Student: How does the starting 66-residue minibinder sit on its target, the nuclease-associated modular DNA-binding 1 domain-containing protein from Bacillaceae?

Target: MEKKRKKDHPLFYTWNGMMYRCYKPYNSHYKYYGAKGITVDERWHDFWNFVYDIDNRMPNGHLLYRKDYHLDKDIKGGKIYSLENCMVISAEENRKLGYENHQRKIIAFNNTEKILFDSLIDVERQLNIKHGTLTSCLRRGNLNRKTGFRFKYIS

Starting binder: QVDPKEIEEFAKEVKKLHGKKTLKQLVKLGIEKFDNVDVIDTFIQYLAEELGDVSEEELHKAYNQQ

This is the structural model for those sequences.
Amino acid sequence: MEKKRKKDHPLFYTWNGMMYRCYKPYNSHYKYYGAKGITVDERWHDFWNFVYDIDNRMPNGHLLYRKDYHLDKDIKGGKIYSLENCMVISAEENRKLGYENHQRKIIAFNNTEKILFDSLIDVERQLNIKHGTLTSCLRRGNLNRKTGFRFKYIS
Amino acid sequence: QVDPKEIEEFAKEVKKLHGKKTLKQLVKLGIEKFDNVDVIDTFIQYLAEELGDVSEEELHKAYNQQ
Repeated sequence: MEKKRKKDHPLFYTWNGMMYRCYKPYNSHYKYYGAKGITVDERWHDFWNFVYDIDNRMPNGHLLYRKDYHLDKDIKGGKIYSLENCMVISAEENRKLGYENHQRKIIAFNNTEKILFDSLIDVERQLNIKHGTLTSCLRRGNLNRKTGFRFKYIS
Repeated sequence: QVDPKEIEEFAKEVKKLHGKKTLKQLVKLGIEKFDNVDVIDTFIQYLAEELGDVSEEELHKAYNQQ
């Protein structure tokens, strides 16, 4: 069986970058990762184990081959890159999750009713309103004609 | 998505400028060529391998001076 070089694999630079920022003190991002105790699961120290897990065991692993998808270790809260702690997410999904962590509640209201939402993403999902439209309505206080509501943060 | 061979091939091209450009200038070419930190880190590793007399640490120092 012919053995492929790991550096020819499409996931090599993702794996290599992860290893460098966790274990190489001279890496420009080590201060945010390895210096803070972020490690890589021992199984993933072998590149081909990493590839196997991405291809066969990671939910949405196939998307890591696409542009704008990332291997995230922060959402589940661990300090480790591992199959159990990591998720494959888009840059857009990562932005939305950071948004939800602010925990500002929102009230949607008009002349007859008001509805409390737990977050901006909650409003966007339930009322099917785009992020930019919602934030504009919050900033300006104007009525969103599609939903029939005005929006404000509860302070 | 960056083809892994593109990273290796570019490191070989940049090696040809060793002695004509500073290490900072060589690293800058990689930063301008690639827009992904993981790809740039891999480029630096390959460039160190191509140069032979310059360590990855020296190249990362040059990167941090950008």

Tutor: Binder helix 3 lies along target F12, Y13 and Y20, with binder D38 forming a salt bridge to target R21. Helix 4 meets the target loop at Y26 and S28, while helix 1 sits by target K7 and P10. All structures and binding effects here, however plausible, are predictions rather than measurements.

Student: Does Q to L at binder position 45 help or hurt?

Tutor: It helps, in the prediction. This helix 3 glutamine hydrogen-bonds to target N16 and rests against Y20; leucine instead meets target F12, whose ring probably suits a nonpolar partner. Binder Y46 gains a hydrogen bond to the target K7 backbone, while binder E56 loses one to target Y26. This becomes the parent sequence, on which the next round builds.

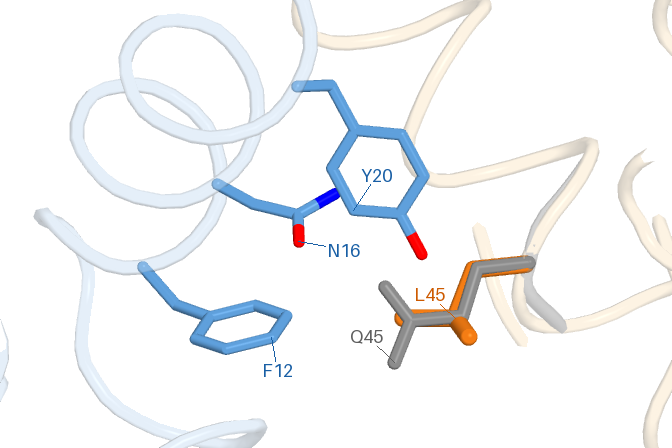
Q to L at position 45, with the old side chain gray, the new one orange, and target F12, N16 and Y20 blue. Each close-up shows one of several predicted models, with close polar atoms joined by dashes; the text follows the consensus of the predictions, so the two can differ.

Student: After L to P at position 45, does the binder bind more or less avidly?

Tutor: Far less avidly, the prediction suggests. Leucine touches target F12, but with proline no reliable binding arrangement emerges. Lacking a backbone amide hydrogen, proline likely disrupts helix 3. Leucine stays.

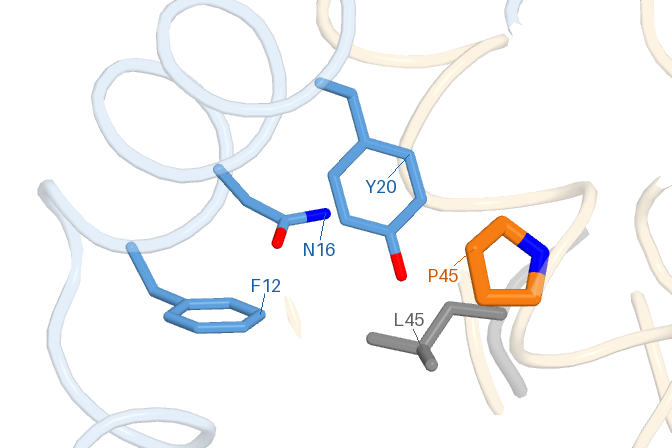
L to P at position 45, with target F12, N16 and Y20.

Student: Together, are E to D at position 8 and H to F at position 60 enhancing, neutral or detrimental?

Tutor: Enhancing for predicted affinity, so both enter the parent sequence. In helix 1, the shorter acid bridges to target K7 instead of R5 and no longer sits near the like charge of target D8. In helix 4, phenylalanine keeps histidine's contact with target Y26 and adds Y20 and N27. Binder V2 and I7 also settle against target Y13, and binder E56 regains its bond to target Y26. Less repulsion or broader packing could be responsible; neither substitution can be credited alone.

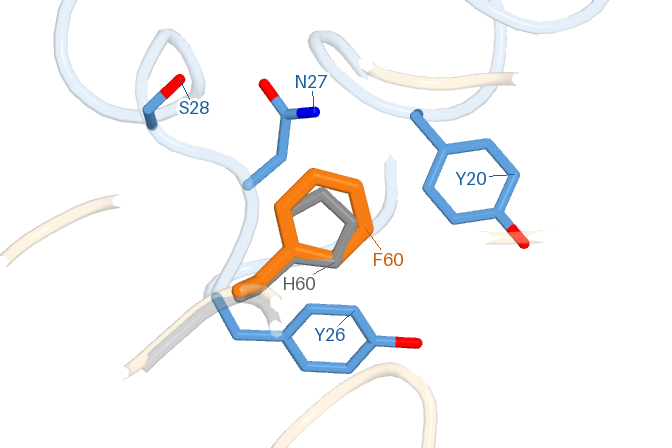
H to F at position 60, with target Y20, Y26, N27 and S28.

Student: If we swap E to M at position 56, does the binder hold on any differently?

Tutor: Yes, it is predicted to hold far worse, and cannot be placed with confidence. This helix 4 glutamate touches and hydrogen-bonds to target Y20 and Y26. Methionine is a poor partner for tyrosine hydroxyls, which may explain the loss. Glutamate stays.

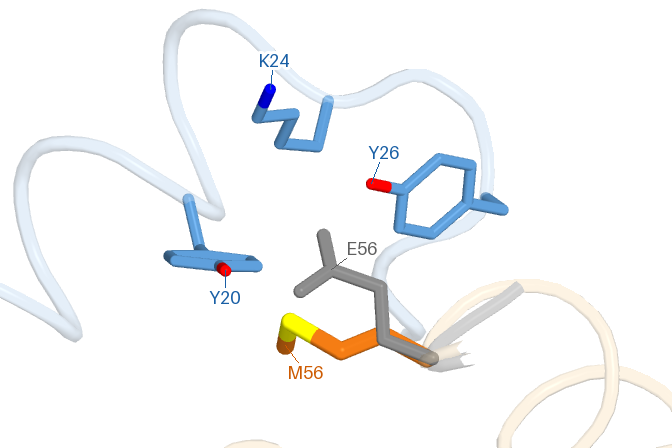
E to M at position 56, overlaid on the parent's pose, with target Y20, K24 and Y26.

Student: Can you tell me whether I to F at position 7 improves or worsens binding?

Tutor: It greatly worsens modelled binding, so isoleucine remains. Both side chains reach target Y13 from helix 1, but binder V2 loses its backbone hydrogen bond to that tyrosine, and binder D38 and Y46 lose target T14 and F12, respectively. Perhaps the bulkier ring nudges the interface apart.

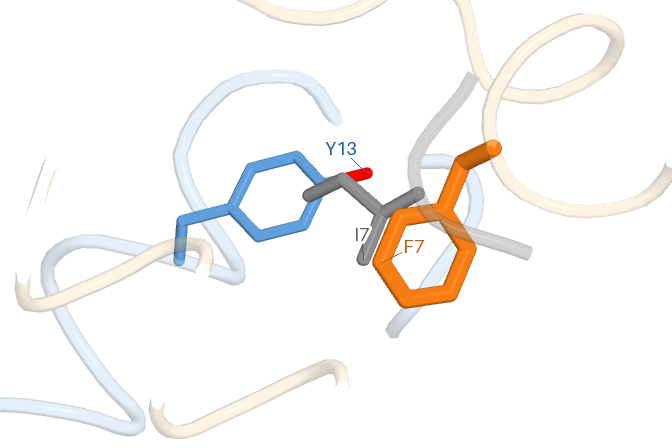
I to F at position 7, with target Y13.

Student: Does I to K at position 7 impair binding?

Tutor: Yes, severely, by prediction, and it is dropped. Isoleucine's contact with target Y13 gives way to an uncertain complex. A charge is probably costly in this nonpolar spot.

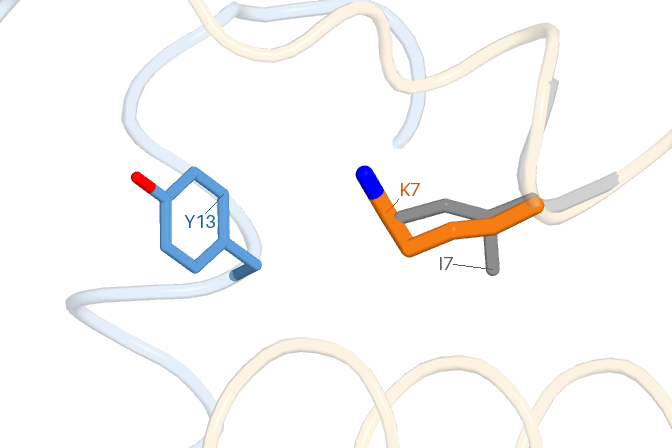
I to K at position 7, with target Y13.

Student: Does D to H at position 38 help or hurt?

Tutor: It hurts predicted binding badly, leaving no dependable pose. This helix 3 aspartate nestles against target Y13, T14 and G17 and pairs with R21. Histidine is larger and lacks the negative charge, so it presumably cannot fill that role. Aspartate is kept.

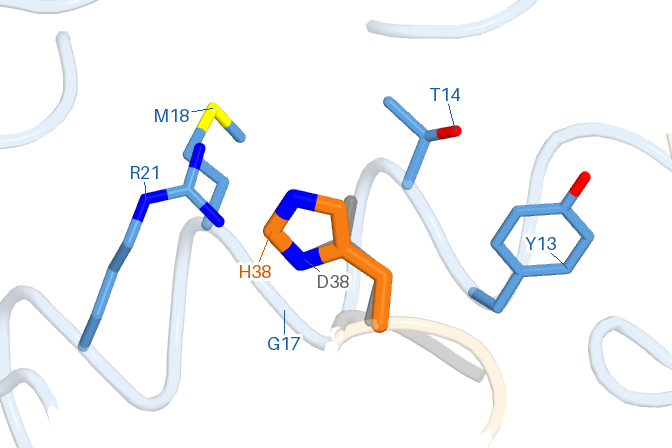
D to H at position 38, with target Y13, T14, G17 and R21.

Student: After Y to E at position 46, is binding more or less avid?

Tutor: Less avid, as modelled. From helix 3, tyrosine lies against target K7 and F12 and bonds to that lysine's backbone. Glutamate offers only a salt bridge to the lysine, while binder V2 and I7 lose their packing against target Y13, and binder D38 against target G17. A charge pair apparently cannot replace the ring, so tyrosine stays.

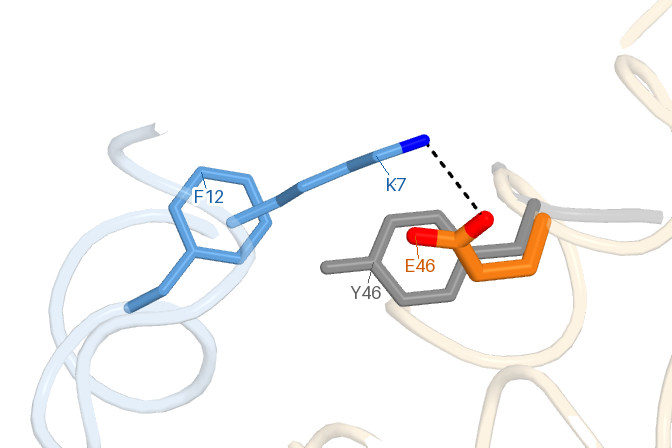
Y to E at position 46, with target K7 and F12.

Student: How would you classify V to I at position 2?

Tutor: Neutral for computed affinity, and the parent sequence stands. This loop valine meets target Y13 through packing and a backbone hydrogen bond, whereas isoleucine only grazes it. The contacts don't explain why that costs so little.

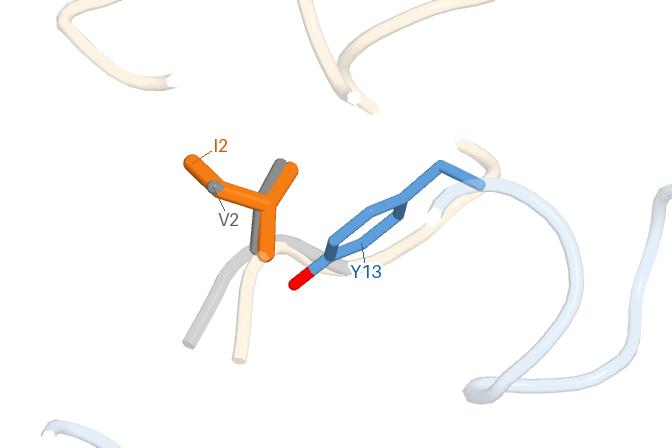
V to I at position 2, with target Y13.

Student: With D to H at position 41, does the binder's hold change?

Tutor: Yes, its predicted hold weakens sharply, so the substitution is discarded. The helix 3 aspartate hydrogen-bonds to target N27, but the histidine variant has no trustworthy placement, which leaves the cause unclear.

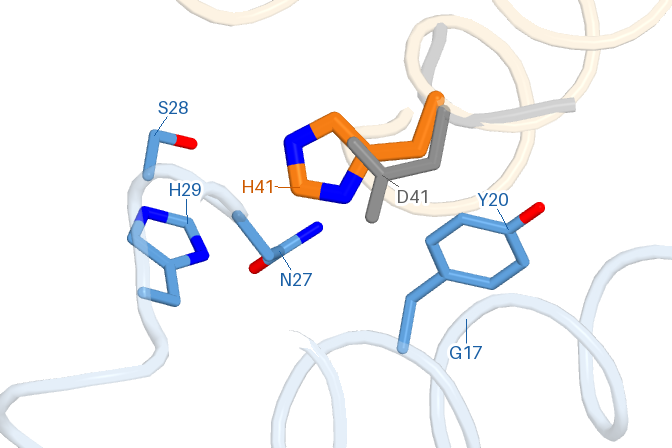
D to H at position 41, overlaid on the parent's pose, with target G17, Y20, N27 and H29.

Student: Does E to L at position 57 improve or worsen binding?

Tutor: Neither; the prediction looks neutral. Either residue leans on target Y26 from helix 4, suggesting the charge matters little. Binder D41 and L45 pick up contact with target Y20 without evident benefit, and glutamate stays.

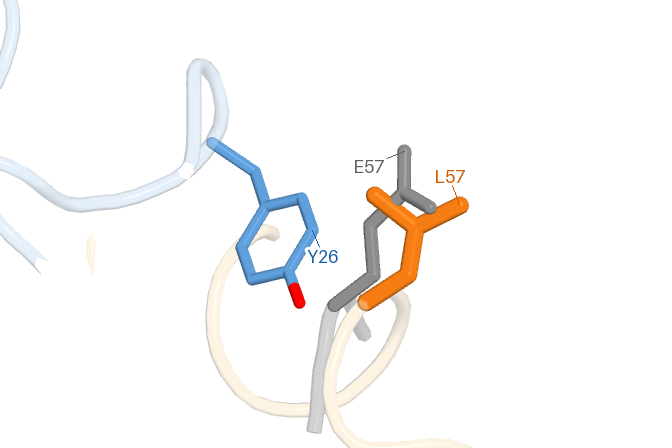
E to L at position 57, with target Y26.

Student: Does D to W at position 41 impair binding?

Tutor: No, it greatly improves predicted binding and joins the parent sequence. Tryptophan trades the hydrogen bond to target N27 for packing across target G17, Y20, N27 and H29. Glycine has no side chain, so it plausibly leaves a hollow that this broad ring fills and the smaller, more polar histidine cannot. Binder Q1 also gains a bond to the target Y65 backbone, although binder V37, D38 and Y63 lose touch with target H29, T14 and S28, respectively.

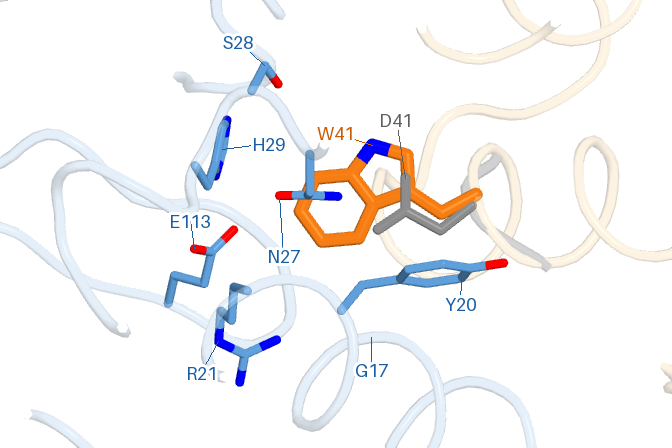
D to W at position 41, the old binder overlaid on the new pose, with target G17, Y20, N27 and H29.

Student: Does D to Y at position 35 help or hurt?

Tutor: It hurts modelled binding and is not kept. Neither residue in this binder loop touches the target consistently, and binder E49 actually gains a salt bridge to target K7. The contacts leave this result unexplained.

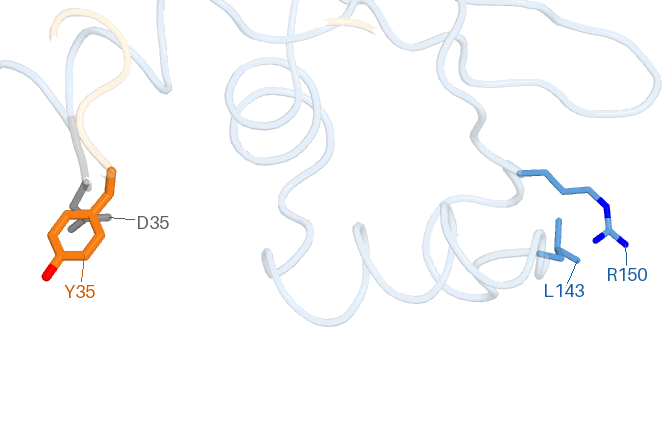
D to Y at position 35, with target L143 and R150.

Student: After V to E at position 37, does it bind more or less avidly?

Tutor: Apparently neither; predicted binding is about the same. This helix 3 valine now has no lasting target contact, while glutamate hydrogen-bonds to target H29. That bond may merely replace one to water. Valine remains.

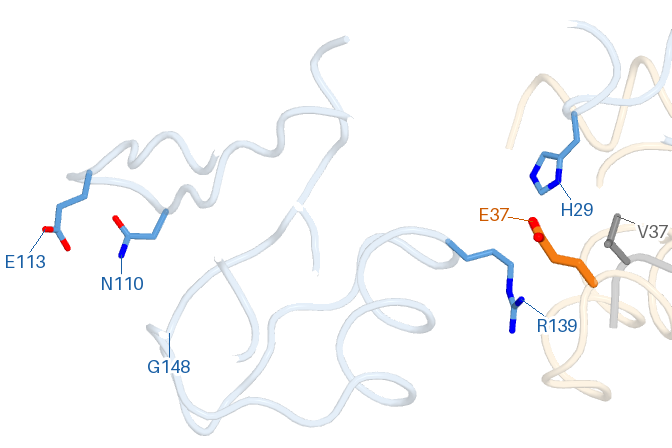
V to E at position 37, with target H29, E113 and R139.

Student: How would you classify a round combining L to I at position 45 with Y to R at position 46?

Tutor: Strongly detrimental, by prediction, so neither is kept. In the parent sequence both residues touch target F12, and tyrosine also meets target K7; the variant has no convincing pose. Branching near the backbone could strain helix 3, or arginine could repel that lysine, but this round cannot separate the two.

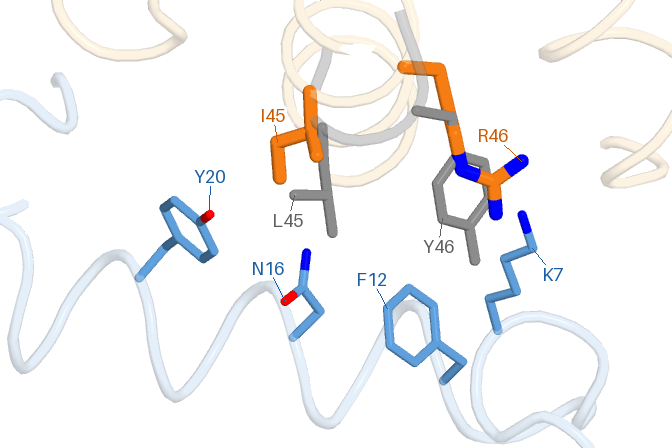
L to I at position 45 and Y to R at position 46, with target K7, F12, N16 and Y20.

Student: If we swap F to Y at position 60, does it hold on differently?

Tutor: Yes, it is expected to hold far worse, so phenylalanine stays. Tyrosine retains target Y20 and Y26 and adds packing and a hydrogen bond to N27, while binder E49 pairs with target K7. However, binder W41 loses target Y20, binder T42 its bond to target N16, and binder E56 its packing against target Y26. Accommodating the hydroxyl seems to displace the neighbours.

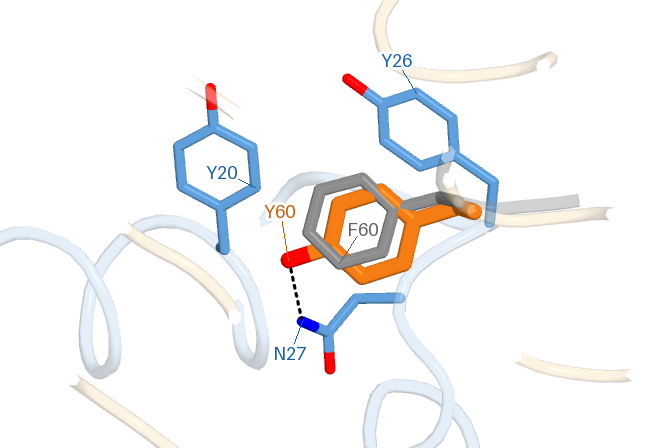
F to Y at position 60, with target Y20, Y26 and N27.

Student: Which design comes out best overall?

Tutor: The one carrying E to D at position 8, D to W at position 41, Q to L at position 45 and H to F at position 60. It is predicted to bind far better than the start, with a confidently modelled interface.

Final binder: QVDPKEIDEFAKEVKKLHGKKTLKQLVKLGIEKFDNVDVIWTFILYLAEELGDVSEEELFKAYNQQ

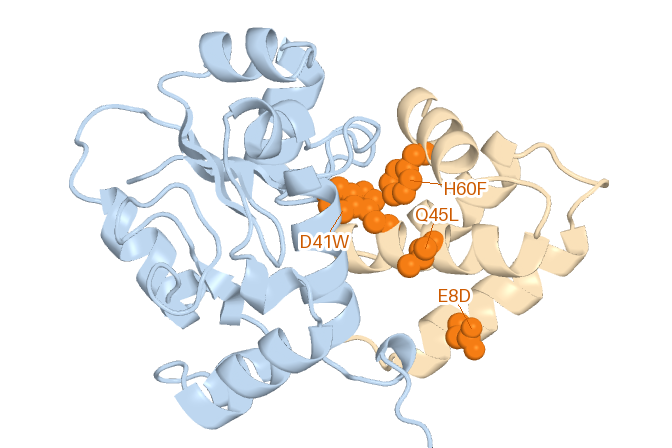
The final complex, with the target pale blue, the binder pale orange, and side chains that differ from the start as orange spheres.

Student: So what does this target want from a binder?

Tutor: The predictions favor a helix 3 with a broad aromatic at 41 over target G17 and Y20, leucine at 45 and tyrosine at 46 against target F12, and aspartate at 38 for target R21. On helix 4, they favor glutamate at 56 and phenylalanine at 60 beside target Y20 and Y26. On helix 1, they favor isoleucine at 7 against target Y13, and possibly a short acid at 8 near target K7.

Binder positions 2, 37 and 57 tolerate the substitutions tried. The predictions argue against proline at 45, histidine at 38 or 41, methionine at 56, a ring or lysine at 7, glutamate at 46, and tyrosine at 35 or 60. A new hydrogen bond or salt bridge appears a poor trade when the surrounding packing is lost.